# A nanobody against a Parcubacteria plasmid stabilization protein

The surface we are looking at belongs to a plasmid stabilization protein from the Parcubacteria group. Our nanobody covers a helical face, rich in charged and polar side chains, and reaches the edge of a neighbouring strand. Every structure and binding effect here comes from computation, with nothing measured.

The target: MDRVTKFLNKLSQKERNVIKEVLEKVKFGNIAKLDIKKLKGLDNCFRIRKGEIRIIYRIDENKEVFLLSIERKNDNTYKFL

The starting nanobody: QVQLVETGGGLVQPGGSLKLSCAASGSSIRNYDVGWYRQAPGKQRELVATMSPIGGIDSEDSVKGRFTISRDNAKNTVYLQMNSLKPEDTAVYYCNAYPLGYRVDSYWGQGTQVTVSS

Predicted complex (target, then binder):
């Protein structure tokens, strides 16, 4: 089981629903209200902050969104990026 | 690709019950978050109940104790048992399947009308 799936399985369903909403907004370009930062040194990788959750994703040339990392703010979110 | 088709809506009196079904085709929804949402006229679509692949459930407070989401992975189908229906439950009910994980996708049905009226 990969690290993202392990983290998602520990979340409450309310938390999963919040993440779903955020990722749908990213996929459809409705990002004006989202707290997004482009990550330095990585092509097309971004971090979203939503409450205590930190999400790192990548967008490829086909505009597909890939979830790379998800952790709570007190975790070592960036240690492998 | 996943296609979702809702059935089971209709006209029911207050206090009555309905069971909605959402048949999925194209791919298995075993590893998807699944859910029911509703939209009343003039209102935004709202979450009713959702379920993770491992059985975690979230429900809107106004339906807790009255509505029960379930799924049957062998039939590739999601259900919503609605009891003690109220006029405020009148809405179009939409089924949703969402594989939360590596790839970001989301699938919606076309909806089924539920009307609770005397």
């Amino acid at each position: 089981m990969d690290r993202v799936t392990k983290f998602l399985n520990k979340l409450s369903q309310k938390e999963r629903n919040v993440i779903k909403e955020v990722l749908e907004k990213v996929k459809f370009g409705n990002i004006a209200k989202l707290d997004i930062k482009k990550l330095k040194g990585l092509d097309n990788c971004f971090r979203i902050r939503k409450g205590e959750i930190r999400i790192i994703y990548r967008i490829d040339e086909n505009k597909e969104v890939f979830l790379l990392s998800i952790e709570r703010k007190n975790d070592n979110t960036y240690k492998f990026l | 690709q996943v296609q979702l088709v809702e059935t089971g809506g209709g006209l029911v009196q207050p206090g009555g019950s309905l069971k909605l079904s959402c048949a999925a085709s194209g791919s298995s929804i075993r590893n998807y978050d699944v859910g029911w949402y509703r939209q009343a006229p003039g209102k935004q679509r709202e979450l009713v109940a959702t379920m993770s692949p491992i059985g975690g459930i979230d429900s809107e407070d106004s339906v807790k104790g009255r509505f029960t989401i379930s799924r049957d992975n062998a039939k590739n189908t999601v259900y919503l048992q609605m009891n003690s229906l109220k006029p405020e439950d009148t809405a179009v009910y939409y089924c949703n399947a969402y594989p939360l994980g590596y790839r970001v996708d989301s699938y919606w049905g076309q909806g089924t009308q539920v009307t609770v009226s005397s």

We number each chain sequentially, so these are not standard antibody positions. All swaps are in the nanobody, and each candidate is compared with the parent, the best design so far.

## CDR2 and the target helix

We begin with S to Y at position 52 and Y to N at position 98. S52, in CDR2, makes a backbone hydrogen bond with target Q13 and rests against R16, while Y98, in CDR3, lies on target K20 and E24. The result is a predicted loss, with no reliable placement of the nanobody. Either added bulk at 52 or the missing ring at 98 could be responsible.

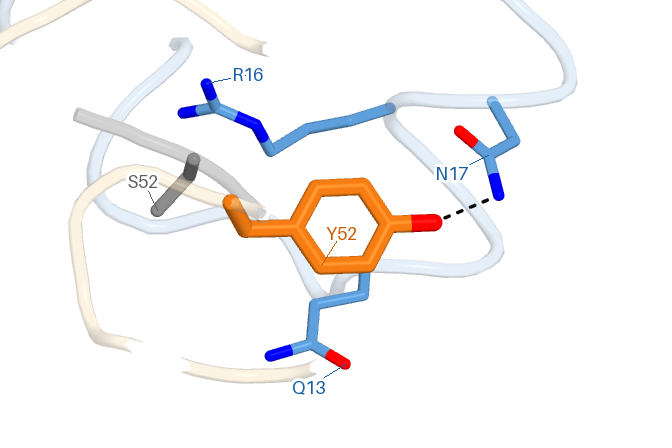
S to Y at position 52 near target Q13, R16 and N17, with the old side chain gray, the new one orange and target residues blue. Only one of the repeated predictions is pictured each time, with dashes for its possible hydrogen bonds; some don't hold up in repeat predictions, and the text doesn't count them.

Next we pair S to R at position 52, that same serine beside Q13 and R16, with G to A at position 101, a CDR3 residue that grazes target L8 and L67. This gives a predicted loss and an uncertain complex. A long, positive side chain may fit poorly beside R16, but we cannot separate that from the glycine's replacement.

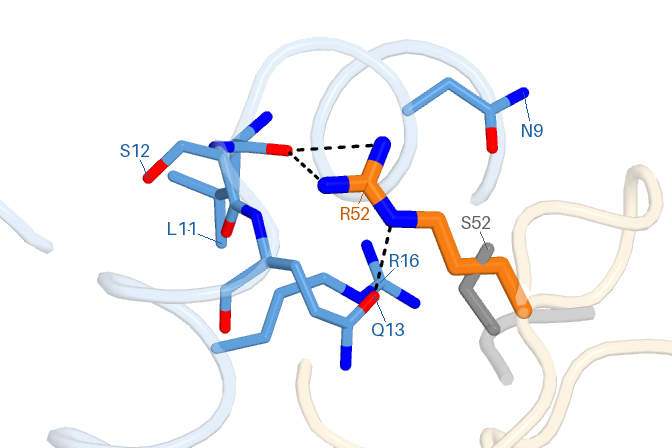
S to R at position 52, with target N9, L11, S12, Q13 and R16.

Now take two CDR2 swaps: T to L at position 50 and I to D at position 57. T50 nestles against target Q13 and N17, hydrogen bonding to both, whereas I57 only brushes Q13. We get a predicted loss, without a dependable binding geometry. Leucine cannot make those side-chain bonds, though the aspartate may contribute too.

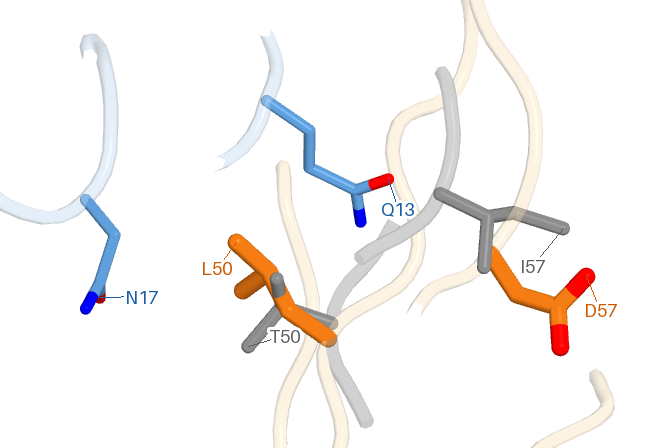
T to L at position 50 and I to D at position 57, with target Q13 and N17.

This candidate combines D to K at position 58 with N to L at position 96. D58, in CDR2, touches target Q13, forms a salt bridge with K14 and hydrogen bonds to N17; N96, in CDR3, hydrogen bonds to target K20. A predicted loss follows, and the arrangement is unresolved. Both are plausible causes, since one puts like charges together and the other removes a polar partner.

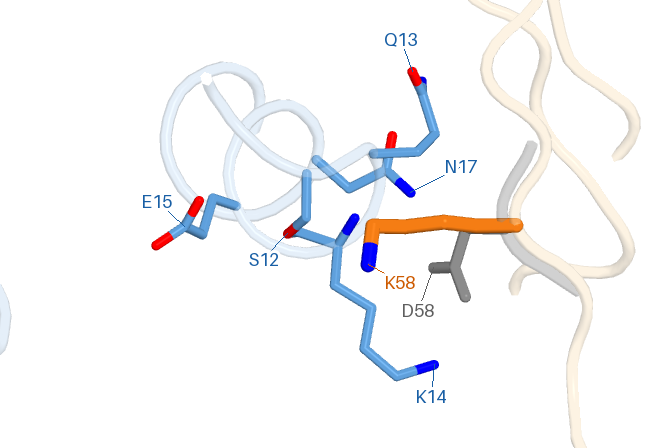
D to K at position 58, laid onto the earlier design's pose, with target S12, Q13, K14, E15 and N17.

What about S to D at position 52 alone, where serine meets target Q13 and R16? It is a predicted loss, with no trustworthy pose, even though aspartate might have paired with R16. All three replacements here are larger than serine, so space may be tight.

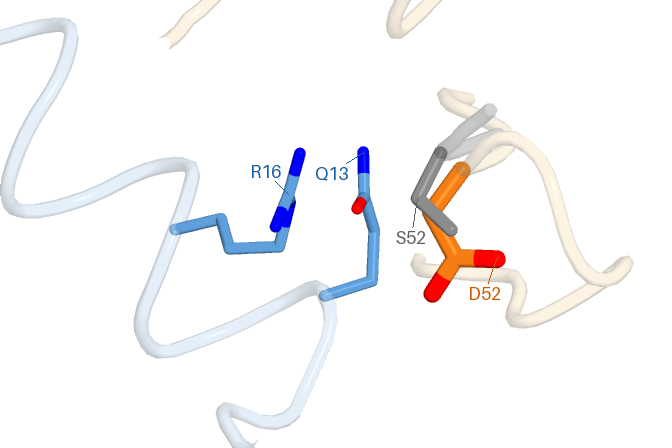
S to D at position 52, with target Q13 and R16.

## The rim of the interface

Moving to CDR3, we swap S to Y at position 106, where serine touches target E24 and hydrogen bonds to it. Predicted binding is about level. The tyrosine lies against E24 and K27 and bonds to the backbone of K20 and E24, while nanobody Y102 picks up a hydrogen bond to target R58. The new contacts apparently do no more than compensate, and we keep the parent.

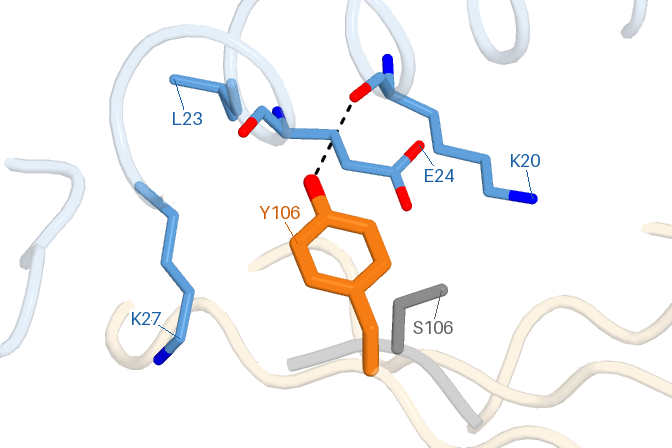
S to Y at position 106, with target K20, L23, E24 and K27.

In CDR2, P to D at position 53 replaces a proline that just skims target R16. The prediction hardly moves, so the parent stays. The aspartate finds no lasting contact, probably leaving its charge to the solvent.

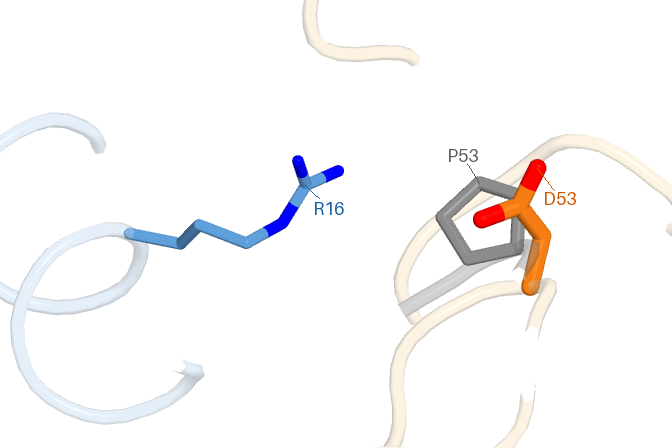
P to D at position 53, with target R16.

## The polar patch around target Q13

Here is T to L at position 50 by itself, replacing the threonine that bonds to target Q13 and N17. The outcome is a predicted loss, and the nanobody has no well-defined position. So this swap is harmful even without its earlier companion, likely because it puts hydrocarbon against two amides.

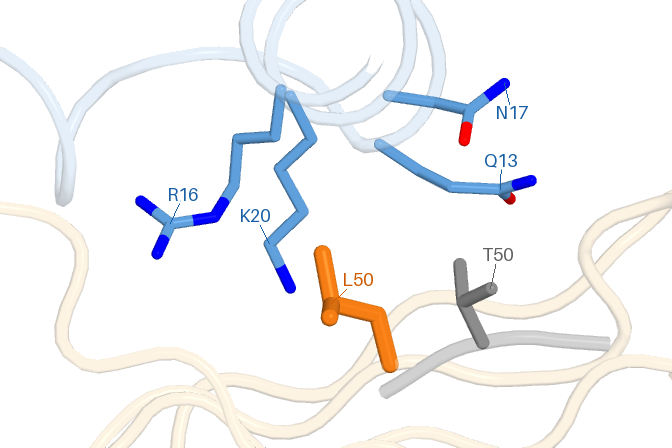
T to L at position 50, with target Q13, R16, N17 and K20.

In CDR1, we try D to Y at position 33. The aspartate hydrogen bonds to target Q13 and forms a salt bridge with R16. This candidate shows a predicted loss, with no credible complex to inspect. Tyrosine removes the charge and adds bulk, and either could matter.

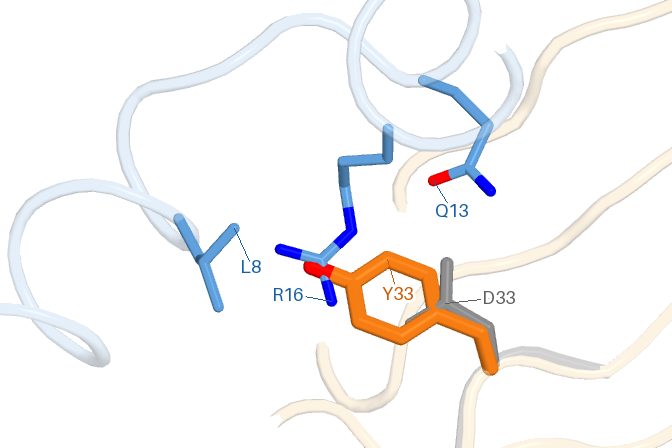
D to Y at position 33, laid onto the earlier design's pose, with target L8, Q13 and R16.

With T to I at position 50, we keep threonine's branched shape against target Q13 and N17 but drop its hydroxyl. Again we see a predicted loss and an unsettled pose. Together with leucine, this suggests that the site needs a small hydrogen-bonding side chain.

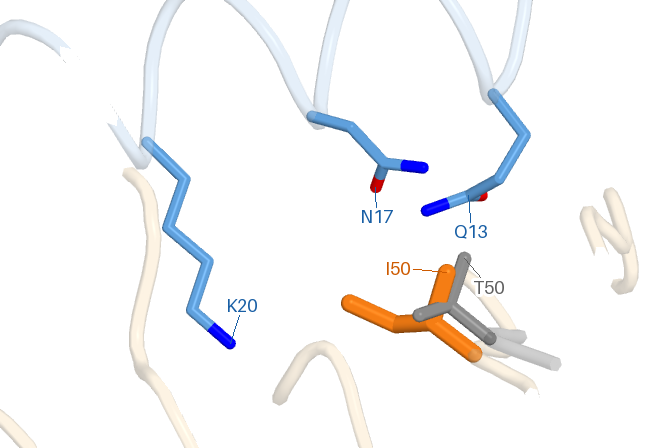
T to I at position 50, with target Q13, N17 and K20.

## CDR3 along the helix

Now consider Y to F at position 98, which removes the hydroxyl from the ring lying on target K20 and E24. The predicted gain is large, and this candidate becomes the parent. The phenylalanine contacts K20 and L23; elsewhere, nanobody Y102 bonds to target R58 and W108 to target E24. A wholly nonpolar ring probably settles more comfortably against leucine and the hydrocarbon stem of lysine.

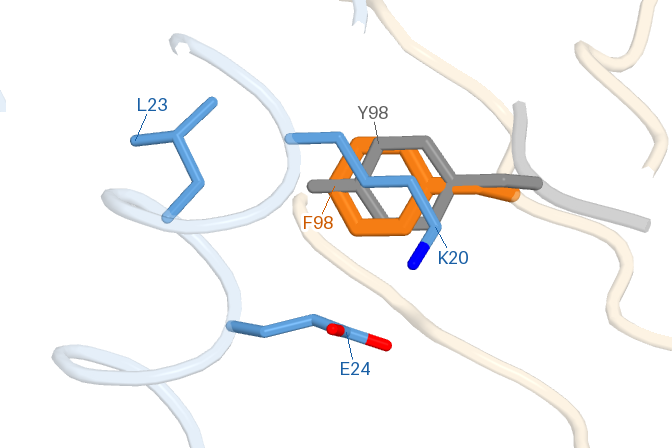
Y to F at position 98, with target K20, L23 and E24.

On that parent we make G to L at position 56 and L to F at position 100. G56, in CDR2, grazes target Q13, and L100, in CDR3, sits against target L8 and R16. Together they bring a predicted gain, and both carry forward. L56 only brushes L11 and Q13, but F100 spans L8, R16, I19, K20 and L23, although nanobody R103 loses its salt bridge to target E64. The broader packing is a likely explanation, but this pair cannot assign the credit.

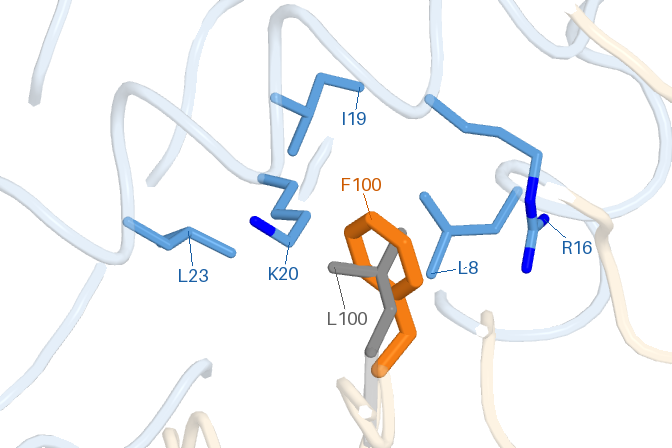
L to F at position 100, with target L8, R16, I19, K20 and L23.

## CDR1 and CDR2 near the start of the helix

D to N at position 33 neutralizes the partner of target Q13 and R16 while keeping nearly the same shape. The predicted loss is large, and no reliable pose emerges. Asparagine and tyrosine both lack the negative charge, which points to the salt bridge with R16 as the important feature.

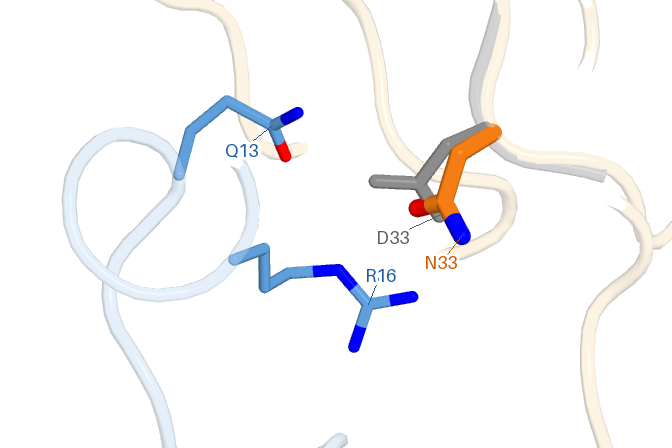
D to N at position 33, laid onto the earlier design's pose, with target Q13 and R16.

Then comes I to T at position 54, in CDR2. This isoleucine touches target N9 in the starting design but has no persistent contact in the current parent. We see a predicted gain and adopt the candidate as parent. Threonine makes no persistent contact either, so the contacts do not explain the result.

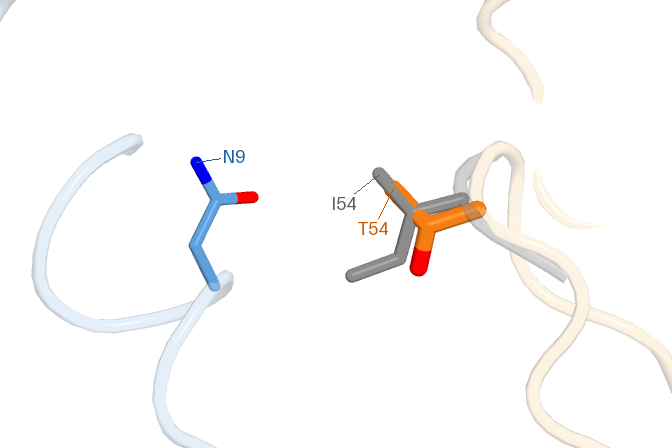
I to T at position 54, with target N9.

## CDR3 beside target K20 and L23

F to L at position 100 puts the original residue back in place of the ring touching target L8, R16, I19, K20 and L23. That produces a large predicted loss. Leucine reaches only L8 and R16, and the return of the bridge from nanobody R103 to target E64 does not make up for it. This isolates the value of F100, which probably fills a patch that leucine leaves partly uncovered.

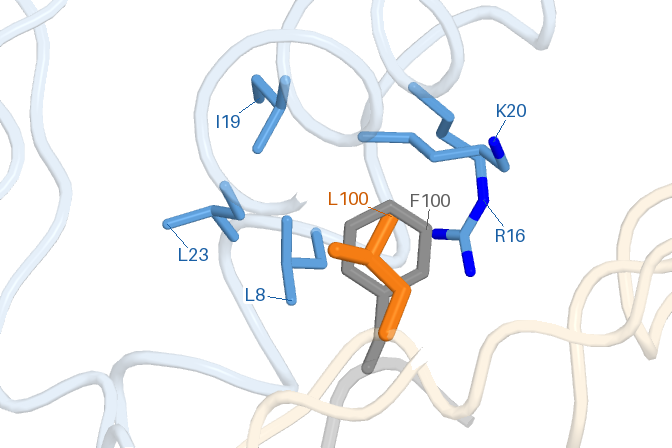
F to L at position 100, with target L8, R16, I19, K20 and L23.

We also swap F to Q at position 98, where the parent's ring rests on target K20, L23 and E24. A large predicted loss results. Glutamine touches K20 and bonds to its backbone, but leaves L23 and E24, and nanobody Y37 and N96 lose their hydrogen bonds to K20. The R103 bridge to target E64 returns, and a like-charge approach between nanobody K64 and target K14 disappears. Even so, the ring seems more valuable, both for packing and perhaps for holding K20 beside its partners.

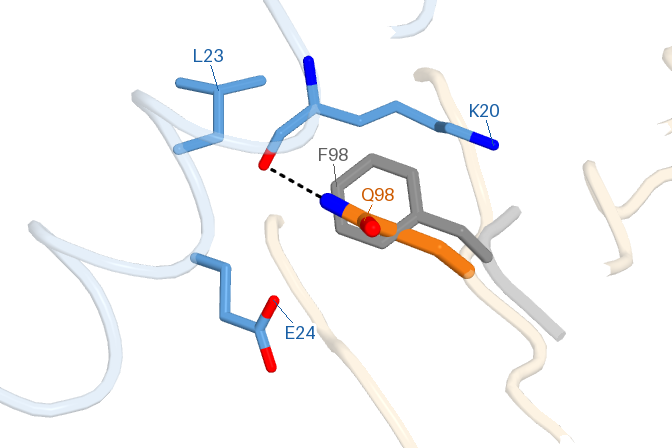
F to Q at position 98, with target K20, L23 and E24.

## What this surface asks of a binder

The best design carries I to T at position 54, G to L at position 56, Y to F at position 98 and L to F at position 100. It shows a large predicted gain over the start, with a confidently modelled interface.

Its sequence: QVQLVETGGGLVQPGGSLKLSCAASGSSIRNYDVGWYRQAPGKQRELVATMSPTGLIDSEDSVKGRFTISRDNAKNTVYLQMNSLKPEDTAVYYCNAFPFGYRVDSYWGQGTQVTVSS

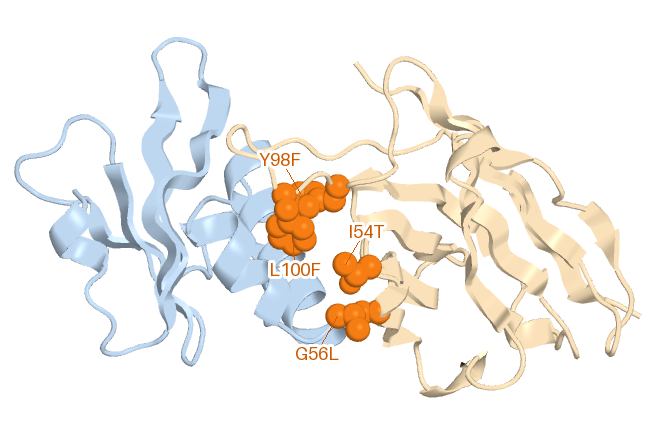
The final complex, with the target pale blue, the binder pale orange and side chains that differ from the start as orange spheres.

The predictions favor a binder matched to two kinds of surface. Against target Q13, R16 and N17, they favor compact polar residues: negative D33, hydroxyl-bearing T50 and small S52. Against target L8, I19, L23 and the stem of K20, they favor nonpolar aromatic rings at positions 98 and 100.

The modelled interface also retains nanobody D58 paired with target K14, Y37 and N96 bonded to target K20, and backbone bonds from Y102 and V104 to target strand residues L67 and V65, though no single swap tests these. Positions 53 and 106 tolerate the replacements tried, and threonine is preferred to isoleucine at 54.

The predictions argue against neutralizing position 33, making 50 hydrophobic, enlarging 52, or giving up the ring at 98 or 100.